# Interface edits in a minibinder against a molybdopterin synthase sulfur carrier subunit

The starting design is a helical minibinder of 77 residues that rests its second and fourth helices against the molybdopterin synthase sulfur carrier subunit from Bacillaceae. All structures and binding effects described here are predicted by computation, and none is an experimental result.

Target sequence: MNKVLFFAHLRDAVGKELIEINASGKTVGELKEELTEKYHLPRMETVMTAINEEFASNDEVIQDGDEIAFIPPVSGG

Starting design: SSLRERAEAAARRVVVERGYEVKPRVTPEQHQQGIANLAQAMLEKGLGADSPGFADAVERELQTPAMRAFFRRKDEQ

Modelled complex:
């Protein structure tokens, strides 16, 4: 099982700040695609990802027990 | 904006004053993004650089999983 944390506007789009799913074996990029489709998330390609509080690339494979955070960039002004 | 810029400068000072540092693998671009995210979070709470409780609010934000991807306490090696 994996905890997935949503910040900023993603929290509003999903309707909650945390979900629990089984993403073990998926890449970060695959998870982003699935969540984008399910929740209609905008511009997920610009969103930073942390696994267990360390930045991770879209190619990184998620393991059981990993905590994933999606951190959108702050636009100017 | 001048408001954002002042909040960013103040957040940078609070990070140092409260004993936090940028994590080793965080790039300069990610560092600036982390400061911007801190400042935006404060402004969304109605806290400007000179507001009472700004420093405490920044420190509370630094303890969230999103901000822990960017910053760590120096004594938590």
């Amino acid at each position: 099982m994996n905890k997935v944390l949503f910040f900023a506007h993603l929290r509003d789009a999903v309707g909650k700040e945390l979900i629990e799913i089984n993403a073990s074996g998926k890449t970060v990029g695959e998870l982003k695609e699935e969540l984008t489709e399910k929740y209609h998330l905008p511009r997920m390609e610009t969103v930073m990802t942390a696994i267990n509080e360390e930045f991770a690339s879209n190619d990184e494979v998620i393991q059981d027990g990993d905590e994933i955070a999606f951190i959108p960039p702050v636009s100017g002004g | 904006s001048s408001l954002r810029e002042r909040a960013e400068a103040a957040a940078r000072r609070v990070v140092v004053e409260r004993g936090y540092e940028v994590k080793p693998r965080v790039t300069p671009e990610q560092h600036q993004q982390g400061i911007a995210n801190l400042a935006q979070a404060m402004l969304e709470k109605g806290l400007g650089a000179d507001s009472p409780g700004f420093a405490d609010a920044v420190e509370r934000e630094l303890q969230t999983p999103a901000m822990r991807a960017f910053f760590r306490r120096k004594d938590e090696q």

On binder helix 2, Gln30 lies against target Phe55, Gln33 against target Met48 and Pro73, and Asn37 and Gln40 against target Val74. On helix 4, Pro65 meets target Leu5, while Ala66, Ala69 and Phe70 cover a hydrophobic patch formed by target Phe7, Met48, Phe55 and Ile71. Binder Lys23 and Arg68 form salt bridges with target Glu54 and Glu53, respectively.

Each step edits the working design, meaning the best binder so far. Edited positions always belong to the binder.

## Step 1. Ala66Val and Arg68Tyr

With Ala66Val and Arg68Tyr, computed binding goes down sharply. Ala66 sits against target Phe7 and Ile71, and Arg68 pairs with target Glu53. The variant has no reliably predicted placement, so its contacts are unknown. Tyrosine cannot keep the salt bridge, and β-branched valine may suit the helix poorly. The starting design is retained.

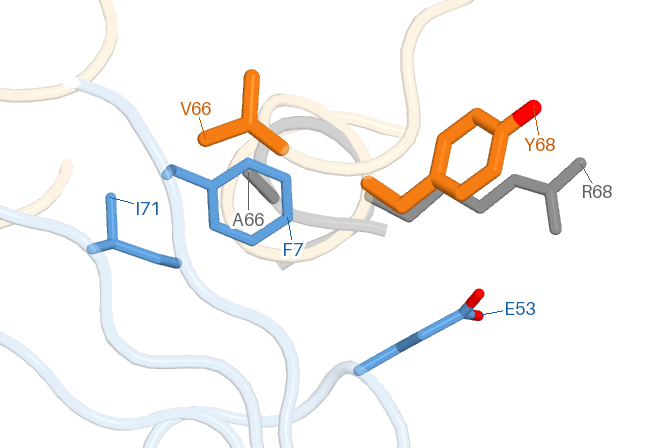
Ala66Val and Arg68Tyr, with old side chains in gray, new ones in orange, and target Phe7, Glu53 and Ile71 in blue. Each close-up shows one of several predicted models, with close polar atoms joined by dashes; the description keeps to bonds found in a majority of the models.

## Step 2. Asn37Gln and Ala66Pro

Asn37Gln and Ala66Pro send computed binding up, and both enter the working design. Gln37 keeps the contact with target Val74 and adds a hydrogen bond to the backbone of target Pro72, plausibly because its amide reaches farther. Pro66 covers target Phe7 and Ile71 as alanine did, although binder Pro65 leaves target Leu5. The new bond may explain the gain, but either edit could contribute.

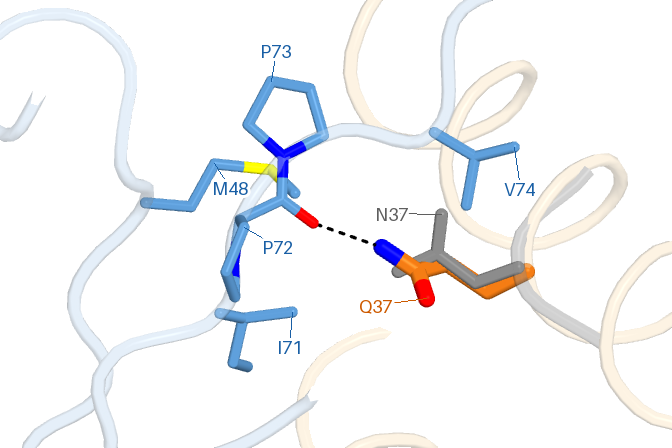
Asn37Gln beside target Ile71, Pro72, Pro73 and Val74.

## Step 3. Arg4Glu, Arg25Leu and Ala36Leu

After Arg4Glu, Arg25Leu and Ala36Leu, computed binding is essentially unchanged. Arg4, on helix 1, hydrogen-bonds to the backbone of target Ser75, whereas Glu4 only grazes target Gly77. Loop position 25 has no lasting contact in either form, and Leu36 meets target Val74 just as Ala36 does. The Arg4 bond seems dispensable, unless opposing effects cancel. The edits are not kept.

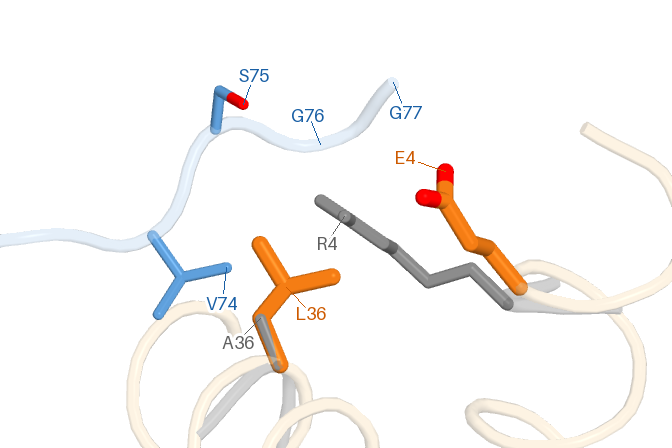
Arg4Glu and Ala36Leu near target Val74, Ser75 and Gly77.

## Step 4. Gln37Leu and Pro66Val

Gln37Leu and Pro66Val bring computed binding down and are set aside. Leu37 still touches target Val74, but its hydrocarbon side chain cannot bond to the backbone of target Pro72. Binder Arg4 also loses its bond to target Ser75. Since Val66 keeps the same partners as proline, the missing polar group at 37 is the likelier cause.

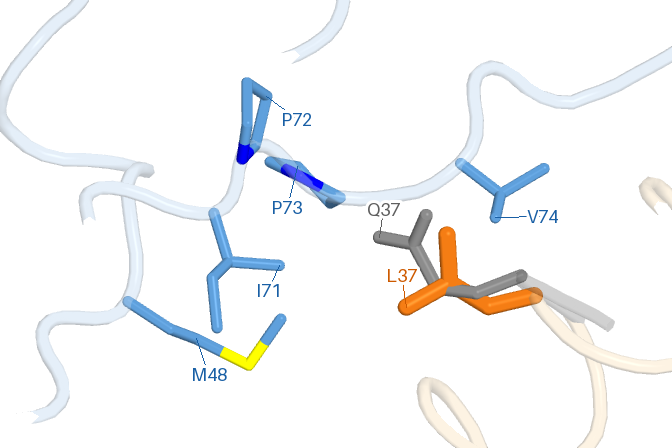
Gln37Leu with target Pro72, Val74 and their neighbors.

## Step 5. Gln30Phe and Gln33Trp

When Gln30Phe and Gln33Trp are introduced on helix 2, computed binding goes down steeply. In the working design, Gln30 rests on target Phe55, while Gln33 lies against target Met48 and Pro73 and bonds to the backbone of target Val74. The edited binder cannot be placed with confidence. Two large rings a helical turn apart may overcrowd this surface, and both glutamines stay.

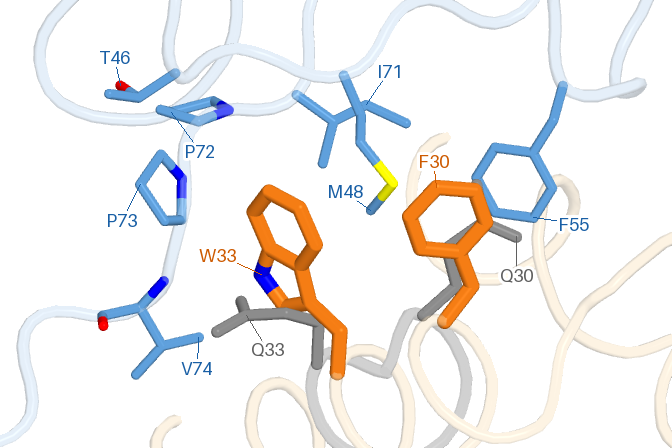
Gln30Phe and Gln33Trp with target Met48, Phe55, Pro73 and Val74.

## Step 6. Gln30Arg and Gln33Ala

With Gln30Arg and Gln33Ala, computed binding goes down, so neither is adopted. Arg30 reaches target Met48 as well as Phe55, but Ala33 only brushes that methionine and gives up target Pro73 and the bond to target Val74. Elsewhere, binder Pro65 regains target Leu5 and binder Arg4 loses its backbone bond. The added packing apparently fails to make up for a short side chain at 33.

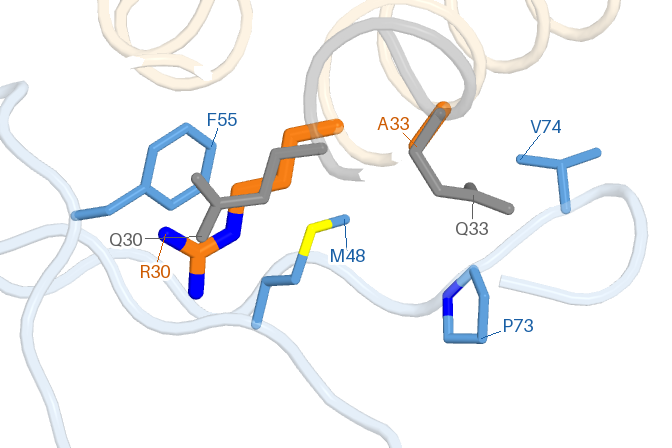
Gln30Arg and Gln33Ala beside target Met48, Phe55, Pro73 and Val74.

## Step 7. Gln37His and Pro66Leu

Gln37His and Pro66Leu move computed binding up, and both are carried forward. His37 preserves the bond to the target Pro72 backbone and the contact with target Val74, and it also meets target Ile71. An imidazole offers a hydrogen-bond donor and a flat packing surface together. Leu66 has the same partners as proline, target Phe7 and Ile71, but may cover them better. The two contributions cannot be separated.

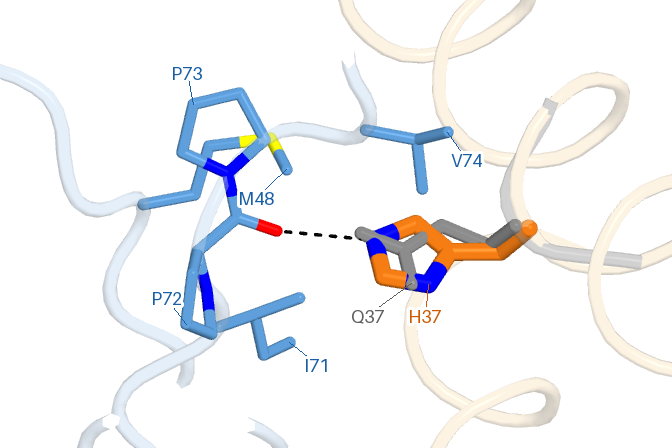
Gln37His alongside target Ile71, Pro72 and Val74.

## Step 8. Gln33Glu and Leu66Pro

Following Gln33Glu and Leu66Pro, computed binding goes far down, and the pair is dropped. The contacts do not explain this: Glu33 retains the packing and backbone bond of glutamine, and Pro66 still meets target Phe7 and Ile71. Because proline was tolerated earlier, suspicion falls on placing a negative charge among nonpolar side chains and backbone carbonyls, though losing leucine may add to the cost.

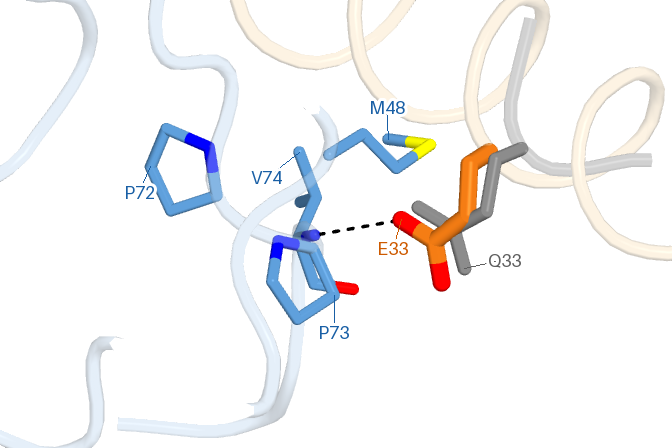
Gln33Glu with target Met48, Pro72, Pro73 and Val74.

## Step 9. Arg68Met, Ala69Leu and Phe70His

Arg68Met, Ala69Leu and Phe70His, all on helix 4, drive computed binding down sharply. Beforehand, Arg68 pairs with target Glu53, Ala69 touches target Phe55, and Phe70 lies on target Met48, Phe55 and Ile71. No dependable arrangement emerges afterward. Removing the charge, enlarging residue 69 or bringing a polar ring to the hydrophobic patch could each be responsible. None is retained.

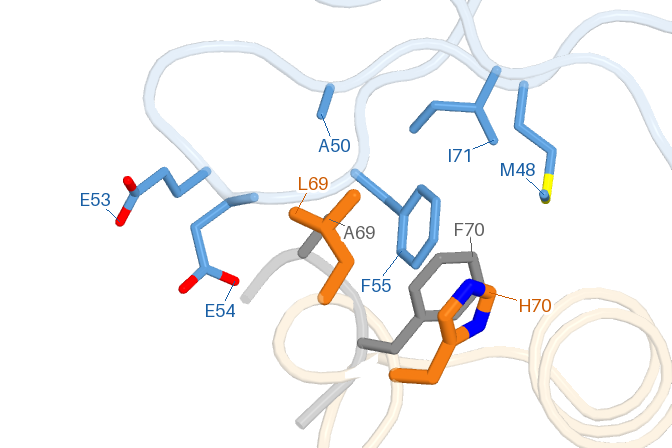
Ala69Leu and Phe70His near target Met48, Glu53, Phe55 and Ile71.

## Step 10. Ala36Asp, His37Gln and Gln40Glu

With Ala36Asp, His37Gln and Gln40Glu, computed binding goes down, and the working design stands. Contact with target Val74 weakens at position 36 and firms up at 40. Gln37 keeps the bond to target Pro72 but lacks the histidine's contact with target Ile71. That loss, or the arrival of two acids around a nonpolar valine, may account for the decline.

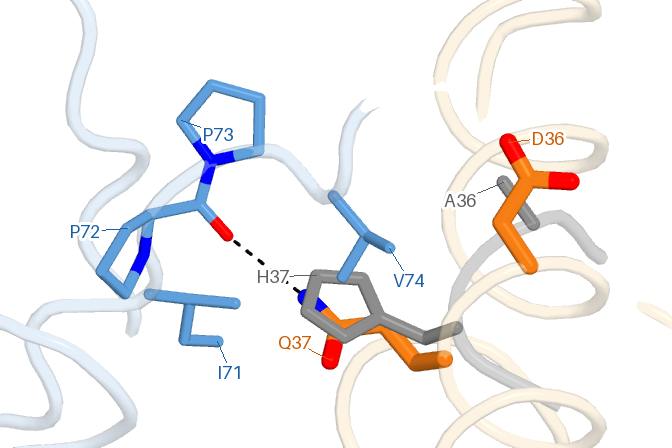
Ala36Asp and His37Gln beside target Ile71, Pro72 and Val74.

## Step 11. Lys23Arg and Ala69Glu

Lys23Arg and Ala69Glu take computed binding down by a wide margin and are discarded. In its loop, Arg23 keeps lysine's bond to the backbone of target Glu53, but the salt bridge shifts from target Glu54 to Glu53. Glu69 trades target Phe55 for target Glu53 and Ile71, and binder Arg68 stops packing against that glutamate. Repulsion between the neighboring acids is a plausible cause.

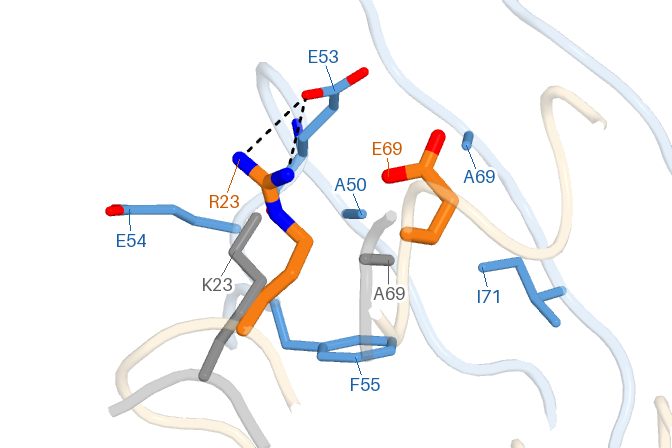
Lys23Arg and Ala69Glu with target Glu53, Glu54, Phe55 and Ile71.

## Step 12. Lys23Glu, His37Ile and Pro65Val

After Lys23Glu, His37Ile and Pro65Val, computed binding goes down heavily, leaving no trustworthy model of the complex. Glu23 reverses the charge that pairs with target Glu54, and isoleucine cannot replace the His37 bond to target Pro72. Both seem likelier causes than the edit at Pro65, which only skims target Glu53. All three are left behind.

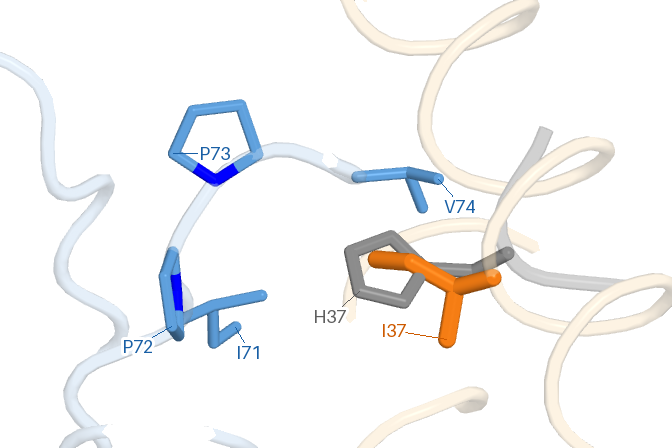
His37Ile near target Ile71, Pro72, Pro73 and Val74.

## Step 13. Val15Ile and Gln40Tyr

Val15Ile and Gln40Tyr leave computed binding about level and are not taken up. Position 15, on helix 1, makes no persistent target contact, and tyrosine at 40 touches target Val74 as lightly as glutamine does. Binder Gln30 picks up target Met48 without evident benefit. Both edited sites appear peripheral.

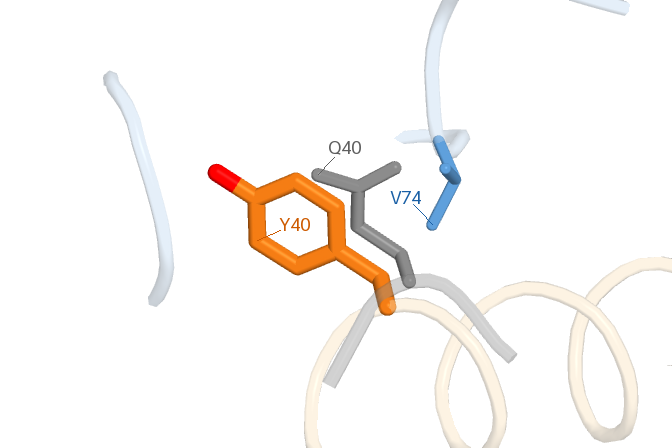
Gln40Tyr next to target Val74.

## Step 14. Ala36Asp, His37Leu and Ser51Gly

With Ala36Asp, His37Leu and Ser51Gly, computed binding goes down markedly, and the edits are dropped. Positions 36 and 37 both stay against target Val74, but Leu37 loses target Ile71 and the bond to target Pro72. Loop position 51 has no stable target contact before or after. As in step 4, the lost bond is a reasonable explanation, although the new acid or a looser loop may contribute.

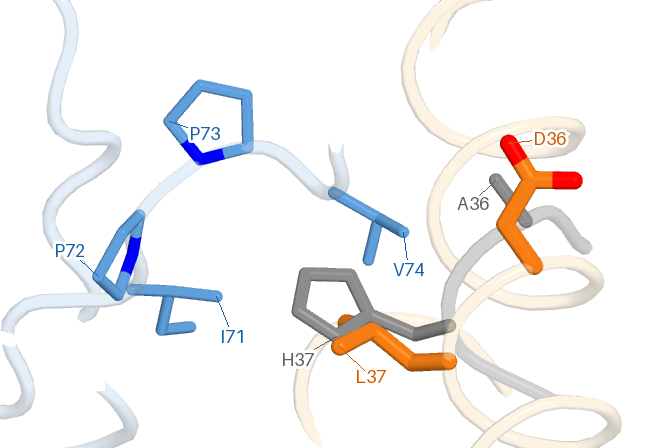
Ala36Asp and His37Leu with target Ile71, Pro72 and Val74.

## Step 15. Gln33Ser, Ala69Val and Phe70Leu

Gln33Ser, Ala69Val and Phe70Leu push computed binding far down, and the binder's placement becomes uncertain. Serine is probably too short to span target Met48, Pro73 and Val74 as Gln33 does, and leucine lacks the ring that Phe70 lays on the hydrophobic patch. The effect of enlarging Ala69, beside target Phe55, cannot be read from this combination. The working design is unchanged.

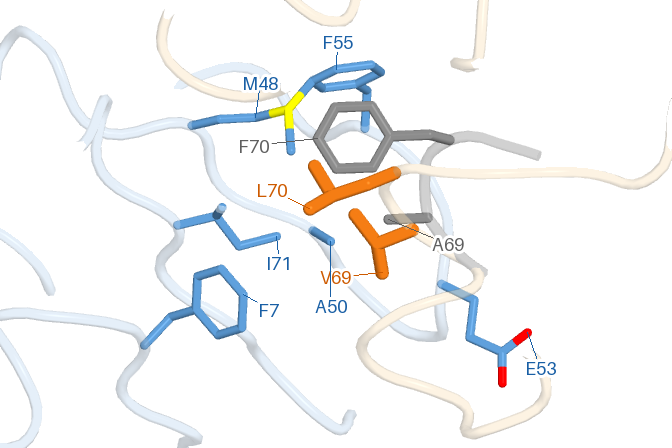
Ala69Val and Phe70Leu near target Met48, Ala50, Phe55 and Ile71.

## Step 16. Gln33Glu and Leu66Glu

When Gln33Glu is paired with Leu66Glu, computed binding goes down steeply, and neither is kept. Glu33 retains glutamine's contacts and adds a hydrogen bond to target Ser75. Glu66 remains against target Phe7 and Ile71, while binder His37 loses touch with that isoleucine. The cost of stripping water from carboxylates at nonpolar surfaces probably outweighs the added bond.

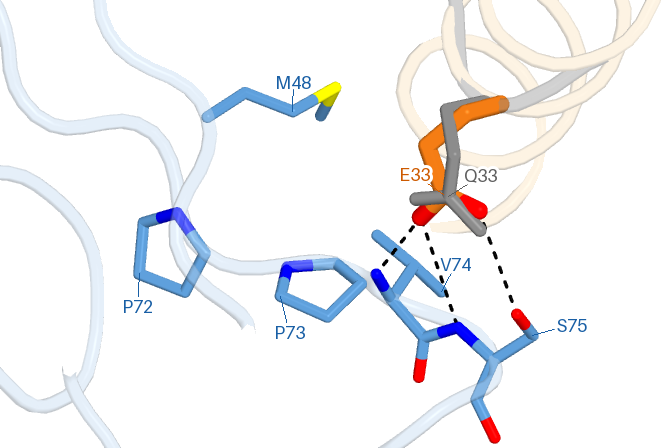
Gln33Glu beside target Met48, Pro73, Val74 and Ser75.

## Step 17. Gln33Arg, Glu61Gln and Ala69Val

With Gln33Arg, Glu61Gln and Ala69Val, computed binding goes up, and all three join the working design. Arg33 exchanges the bond to target Val74 for bonds to the backbones of target Thr46 and Ile71, and lies along target Met48, Ile71, Pro72 and Pro73. Its long stem and donor-rich tip seem well matched to this site. Val69 extends alanine's contact with target Phe55 to target Ala50, Glu53 and Ile71. Target Met48 gains binder Glu29 and Gln30 as partners and loses binder Phe70.

Position 61, on helix 3, has no sustained target contact in either form, so the gain probably comes from Arg33, Val69 or both.

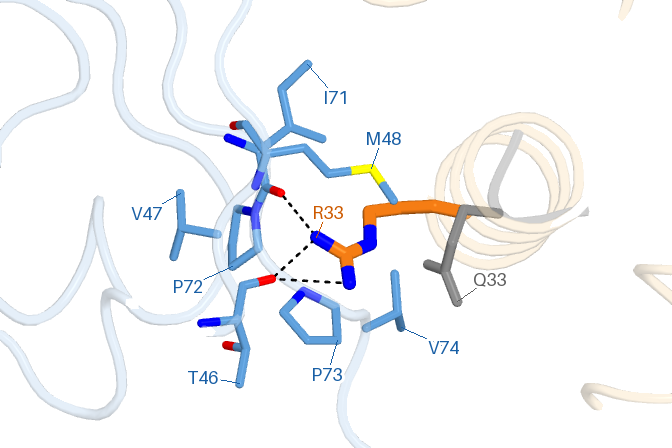
Gln33Arg among target Thr46, Met48, Ile71, Pro72 and Pro73.

## The resulting design and the target's preferences

The best design is that of step 17, which differs from the start by Gln33Arg, Asn37His, Glu61Gln, Ala66Leu and Ala69Val. Its computed binding is far above that of the starting design, and its interface is predicted with confidence.

Final design: SSLRERAEAAARRVVVERGYEVKPRVTPEQHQRGIAHLAQAMLEKGLGADSPGFADAVERQLQTPLMRVFFRRKDEQ

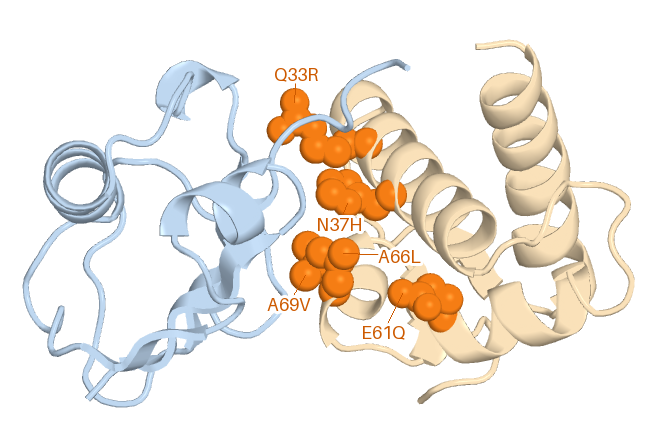
The final complex, with the target in pale blue, the binder in pale orange and side chains that differ from the start as orange spheres.

On binder helix 2, the predictions favor side chains that both pack against the target and donate hydrogen bonds to its backbone. Position 33 suits a long donor, with arginine in the best design. Position 37 suits histidine or glutamine, either of which reaches target Pro72.

On helix 4, they favor nonpolar cover for target Phe7, Ala50, Phe55 and Ile71, supplied by binder Leu66, Val69 and Phe70. Positive charges at binder positions 23 and 68 complement target Glu54 and Glu53. Binder positions 4, 15, 25 and 40 appear more tolerant.

Because the edits come in groups, these preferences are inferences. On that basis, the predictions argue against acids at binder positions 23, 33, 66 and 69, and possibly 36. They also disfavor short side chains at 33, bulky rings at 30 and 33 together, purely aliphatic residues at 37, and replacement of Arg68 or Phe70.